Client: What surface of the target, archaeal cell division protein SepF, does this minibinder cover?

Target: MEKQQEKTIYLKAYPIRSYDDVKRIKDDVSSGNIVIIRFTPLVKKSLDELSKSVDELYKFVMALGGDIARLGEDRIVITPPGIKIYRESGLKY

Starting binder: MAKKKKKKKKKLTKEELAELFLEFMKELEVEGDVEKVLEEFMEKYGLTDEQAELFRKMYEKILKFAQ

In silico complex, binder last:
Amino acid sequence: MEKQQEKTIYLKAYPIRSYDDVKRIKDDVSSGNIVIIRFTPLVKKSLDELSKSVDELYKFVMALGGDIARLGEDRIVITPPGIKIYRESGLKY
Amino acid sequence: MAKKKKKKKKKLTKEELAELFLEFMKELEVEGDVEKVLEEFMEKYGLTDEQAELFRKMYEKILKFAQ
Repeated sequence: MEKQQEKTIYLKAYPIRSYDDVKRIKDDVSSGNIVIIRFTPLVKKSLDELSKSVDELYKFVMALGGDIARLGEDRIVITPPGIKIYRESGLKY
Repeated sequence: MAKKKKKKKKKLTKEELAELFLEFMKELEVEGDVEKVLEEFMEKYGLTDEQAELFRKMYEKILKFAQ
């Protein structure tokens, strides 16, 4: 494992169960951590809440300078500044 | 009178709509044409225009963040 800096970057994975969880996600990412959320529980609760949550997370990430991308079927990765999510060059799959 | 009547739509529960959304996302991994899949889902499952628009918006947001 390569250690680049004086602090540990955590990769935190947990479900998003309600819009209220967005604050936790923002806090974790603002602290310099990578967050992977599983959005299936929120979909089952309310598509409106998921839409609102994703909209807010997108705005937050753009303002922070991080990155956000879908991981597979039902997860989203959110990264702090300095960590980019690699994408196949320009492909829209 | 030539009043256009509203297209008949089934009333989907929130649980049914959520399951359809997950299935919609899975189908898009195989069939990349969002509008084609949306049209099929509207006819097959009876999504309202508003529900289809919600699916489209969610897809666009998730796709913009994903991949």

Consultant: The site spans a helical stretch of SepF and neighboring strands and loops, though the starting binder has no reliable placement there. Every structure and every effect on binding here is a computed judgment about the interface, not a measurement.

Client: Classify the binder variant with isoleucine 62 to leucine and phenylalanine 65 to methionine as affinity-enhancing, affinity-reducing or neutral.

Consultant: Predicted neutral. Both edits lie in helix 3, but with no dependable pose before or after, contacts explain nothing. The start remains the working design.

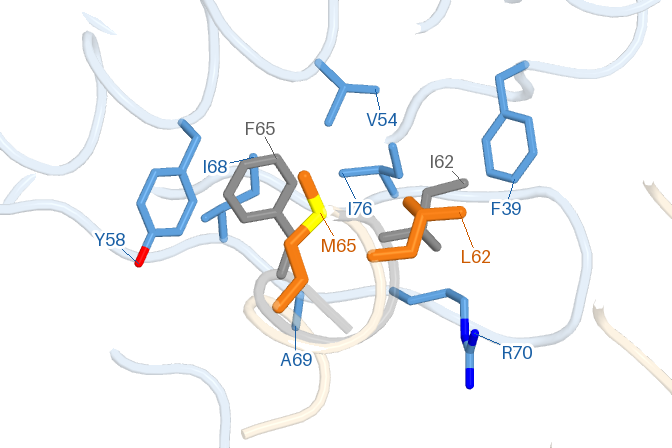
Isoleucine 62 to leucine and phenylalanine 65 to methionine, with old side chains gray, new ones orange, and target residues including Val54 and Tyr58 blue. In every panel, a dashed line is a polar contact in that particular model; some don't hold up in repeat predictions, and the text doesn't count them.

Client: Does phenylalanine 65 to alanine push affinity up or down?

Consultant: Neither direction, the prediction suggests. With or without the ring, the binder's placement is uncertain, so the edit is dropped.

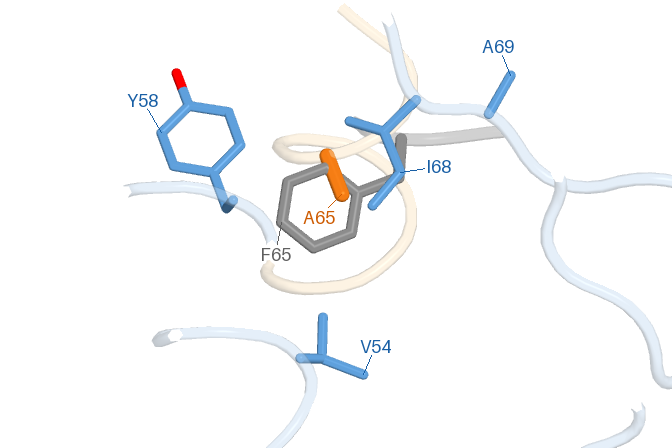
Phenylalanine 65 to alanine, with target Val54, Tyr58, Ile68 and Ala69.

Client: Label methionine 58 to threonine plus alanine 66 to asparagine as gain, loss or neutral.

Consultant: A predicted gain, making this the working design. A credible pose appears: in helix 3, Thr58 rests against target Leu50 and Ser51, while Asn66 grazes target Ala69, Arg70 and Arg87. The shorter threonine may let the helix settle closer, but neither edit is tested alone.

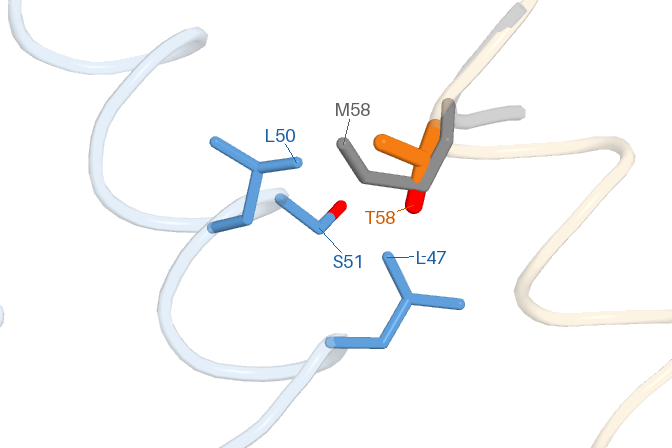
Methionine 58 to threonine, with target Leu47, Leu50 and Ser51.

Client: How would you classify phenylalanine 21 to aspartate?

Consultant: Affinity-reducing, as modelled. This helix 1 ring lies against target Val43 and Leu47, and with aspartate the pose becomes uncertain. A charge probably suits that hydrophobic patch poorly.

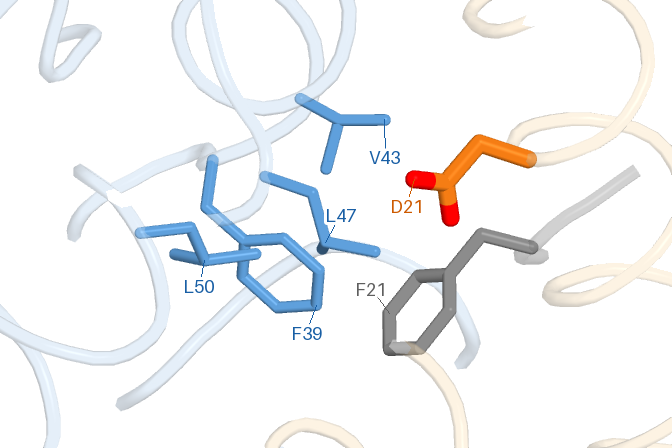
Phenylalanine 21 to aspartate, with target Phe39, Val43, Leu47 and Leu50.

Client: Up or down for leucine 22 to tyrosine with leucine 54 to phenylalanine?

Consultant: Down, by prediction. Leu22 in helix 1 meets target Phe39 and Asp74, and Leu54 in helix 3 meets target Leu47 and Asp48. The variant has no clear placement, perhaps because one or both rings fit badly.

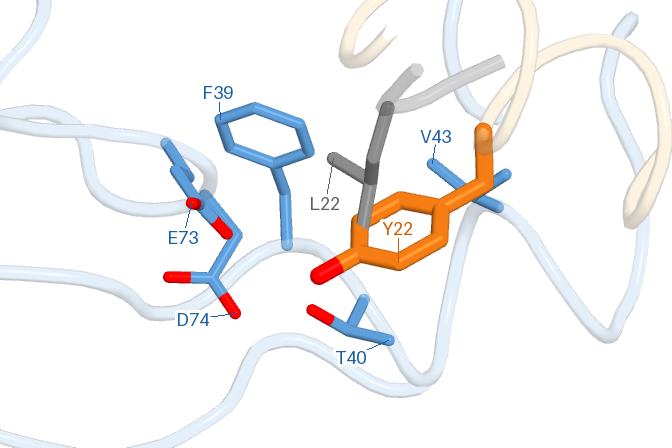
Leucine 22 to tyrosine, with target Phe39, Val43 and Asp74.

Client: What label fits leucine 22 to lysine plus lysine 64 to isoleucine?

Consultant: A computed loss, with no settled pose. One edit puts a charge beside target Phe39, and the other replaces a helix 3 lysine lying against target Tyr58. Either could be responsible.

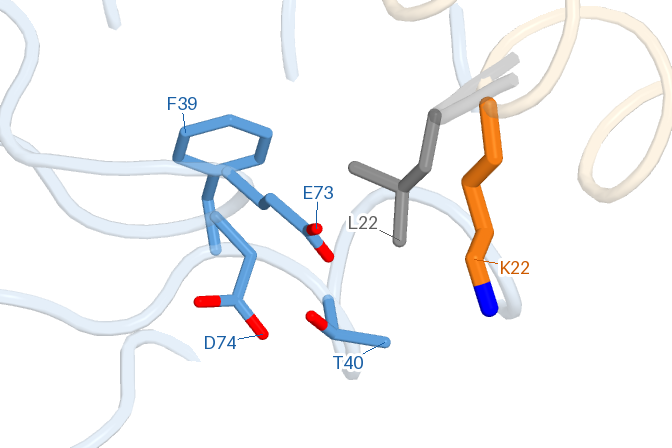
Leucine 22 to lysine, with target Phe39, Glu73 and Asp74.

Client: Classify leucine 54 to glycine, phenylalanine 65 to arginine and glutamine 67 to alanine together.

Consultant: Expected to reduce affinity, leaving the pose in doubt. Phe65 nestles among target Val54, Tyr58, Ile68, Ala69 and Ile76, a largely nonpolar pocket that probably disfavors arginine. Glycine also removes the side chain facing target Leu47 and may loosen the helix. Gln67, in a loop, only brushes target Tyr58 and Arg87.

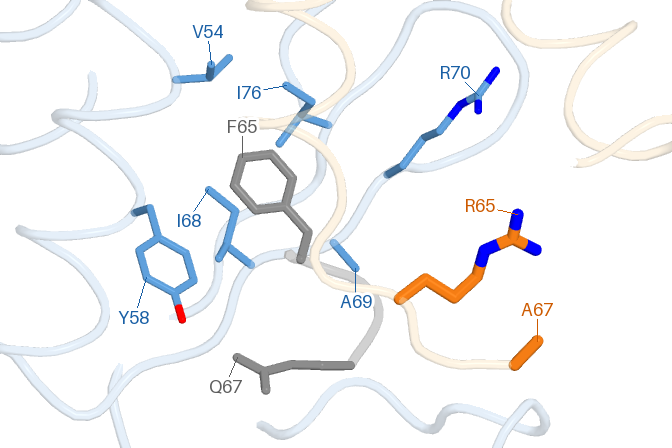
Phenylalanine 65 to arginine and glutamine 67 to alanine, laid onto the earlier design's pose, with target Val54, Tyr58 and Ile68.

Client: Which way does affinity move with phenylalanine 55 to valine and phenylalanine 65 to arginine?

Consultant: Down, in the prediction, and the placement is unreliable. Arginine again replaces the pocket's ring, but shrinking Phe55, which leans on target Leu47 from helix 3, could also contribute.

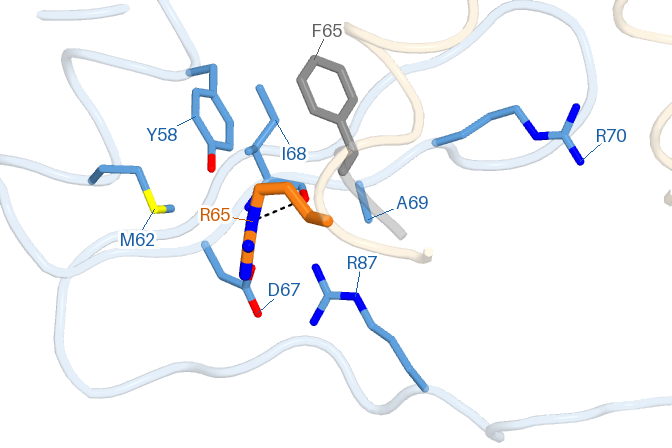
Phenylalanine 65 to arginine, with target Tyr58, Ile68 and Arg87.

Client: Gain, loss or neutral for leucine 22 to alanine with lysine 61 to valine?

Consultant: A predicted loss, without a trustworthy pose. Lys61 in helix 3 hydrogen-bonds to target Ser51 and lies along target Val54 and Asp55. Valine cannot make that bond, and alanine offers target Phe39 less surface, so both may matter.

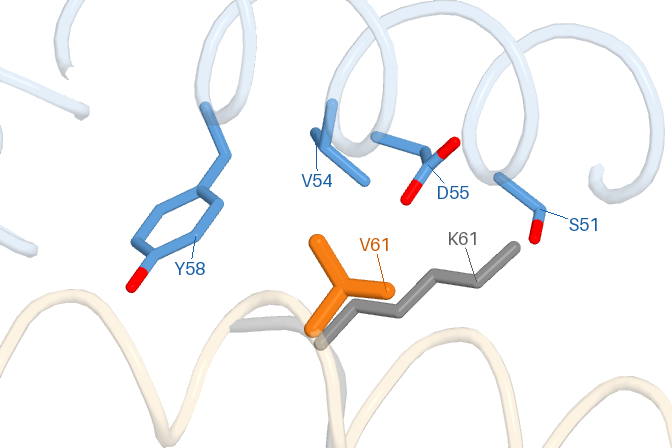
Lysine 61 to valine, with target Ser51, Val54 and Asp55.

Client: How do you classify lysine 61 to asparagine?

Consultant: Neutral, as computed, so lysine stays. Asparagine still meets target Val54 and Asp55 but loses the bond to target Ser51, suggesting that bond is dispensable.

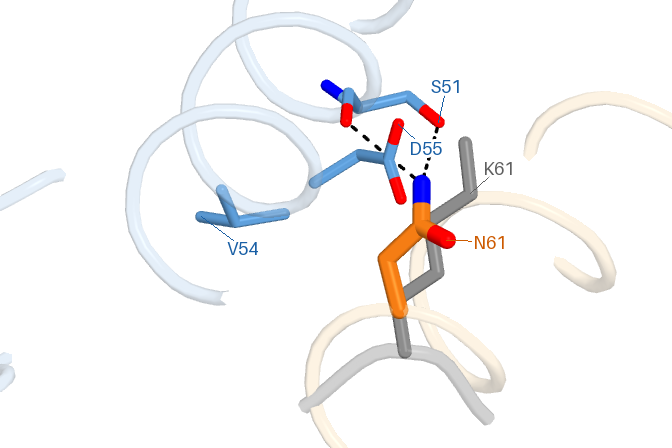
Lysine 61 to asparagine, with target Ser51, Val54 and Asp55.

Client: Does glutamate 29 to alanine raise or lower affinity?

Consultant: Neither, it seems from the prediction, and the edit is not kept. A salt bridge from helix 1 to target Arg70 becomes a glancing contact, so the bridge apparently adds little.

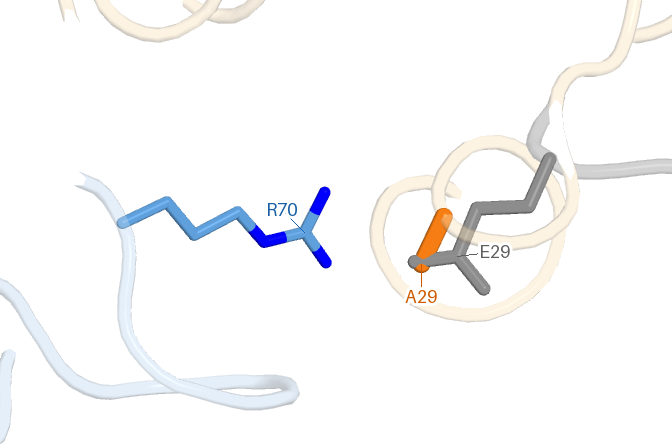
Glutamate 29 to alanine, with target Arg70.

Client: Label phenylalanine 21 to isoleucine plus leucine 54 to isoleucine.

Consultant: A modelled loss. Both original residues contact target Leu47, and the variant lacks a convincing pose. Isoleucine is hydrophobic too, so shape or its weaker helix preference may matter, at either position.

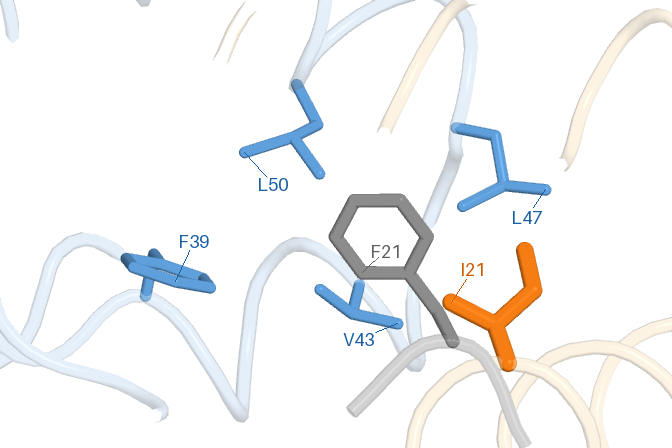
Phenylalanine 21 to isoleucine, with target Val43, Leu47 and Leu50.

Client: Is lysine 61 to arginine enhancing, reducing or neutral?

Consultant: Predicted affinity-enhancing, and it joins the working design. Arginine keeps lysine's contacts, adding a hydrogen bond to the backbone of target Ser51 and a salt bridge with target Asp55. Its broad, charged tip plausibly serves both partners at once. Binder Thr58 also gains a hydrogen bond to that serine.

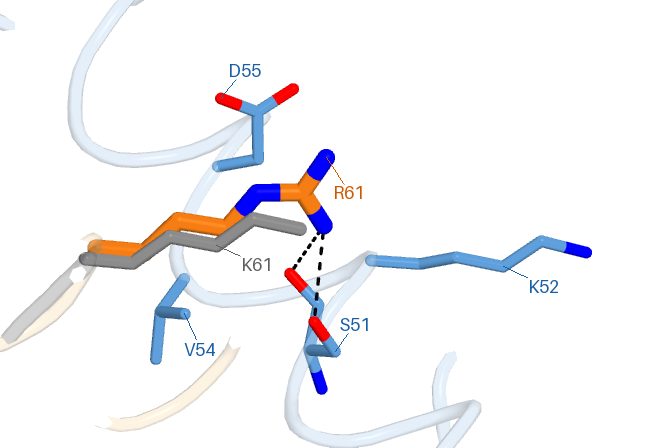
Lysine 61 to arginine, with target Ser51, Val54 and Asp55.

Client: Up or down for methionine 25 to glutamine with phenylalanine 65 to methionine?

Consultant: Far down, by prediction, with no dependable pose left. Met25 in helix 1 lies against target Phe39 and Arg70, and polar glutamine may cover that phenylalanine poorly. The pocket's ring changes too, so the cause is not isolated.

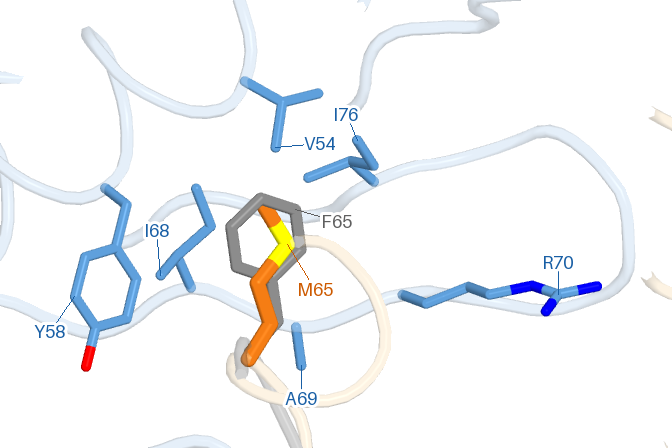
Phenylalanine 65 to methionine, with target Val54, Tyr58 and Ile76.

Client: Label lysine 14 to glutamine, glutamate 29 to aspartate and phenylalanine 65 to methionine together.

Consultant: A computed gain, and all three enter the working design. In helix 1, Gln14 skims target Lys45 as lysine does, and Asp29 retains the bridge to target Arg70. Met65 loses target Tyr58 but keeps the rest of the pocket and a backbone hydrogen bond to target Arg87. These contacts don't explain the gain. Methionine is tolerated here, though, which casts suspicion on Gln25 in the previous variant.

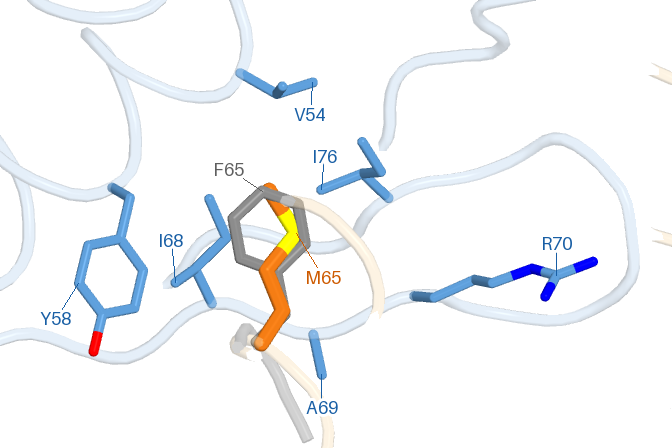
Phenylalanine 65 to methionine, with target Val54, Ile68, Ala69 and Ile76.

Client: Which way do alanine 18 to glycine and leucine 54 to lysine push affinity?

Consultant: Up, as modelled, and both are kept. Lys54 gives up leucine's contact with target Leu47 and forms a salt bridge with target Asp48. Gly18 only grazes target Val43 and Lys44, where alanine sits snugly. Meanwhile, binder Glu15 gains a backbone-to-backbone hydrogen bond with target Lys44, binder Glu19 meets that same lysine, and binder Phe21 reaches target Leu50. Charge pairing, a closer helix 1, or both may account for it.

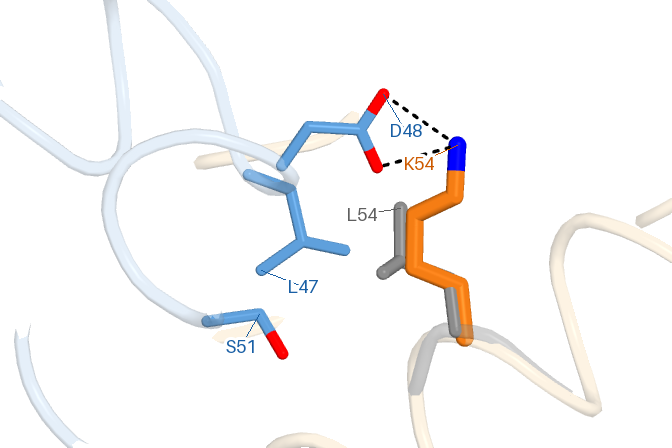
Leucine 54 to lysine, with target Leu47, Asp48 and Ser51.

Client: Which design is best overall?

Consultant: That variant, predicted to bind far better than the start, with a confidently modelled interface. It carries Gln14, Gly18, Asp29, Lys54, Thr58, Arg61, Met65 and Asn66.

Final binder: MAKKKKKKKKKLTQEELGELFLEFMKELDVEGDVEKVLEEFMEKYGLTDEQAEKFRKTYERILKMNQ

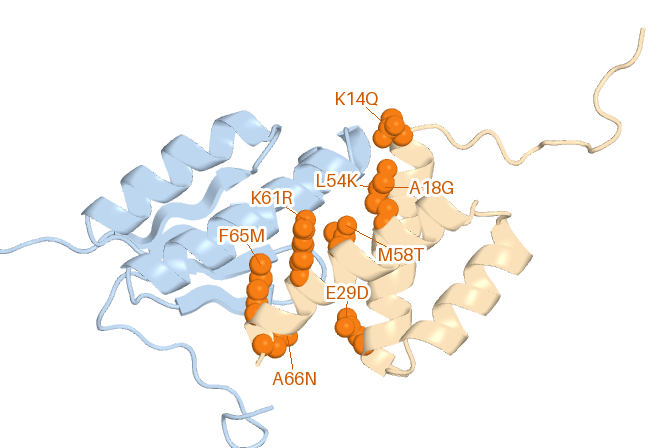
The whole final complex, target pale blue and binder pale orange, with side chains that differ from the start as orange spheres.

Client: What does this target want from a binder?

Consultant: The predictions favor a nonpolar face across two helices. Binder Phe21, Leu22, Met25 and Phe55 cover target Phe39, Val43, Leu47 and Leu50, while binder Ile62 and Met65 meet target Val54, the methionine also reaching the strands.

Alongside that face, they favor compact Thr58 against target Ser51 and, most directly supported, Arg61 spanning target Ser51 and Asp55. Binder Lys54 opposite target Asp48, and binder Asn66 bonding to the backbone of target Arg70, are favored only as parts of combined edits. The acid at binder position 29 looks optional.

They disfavor aspartate at binder position 21. Less certainly, because those edits come with others, they argue against isoleucine there, replacing Leu22, making position 25 polar, or putting arginine at 65.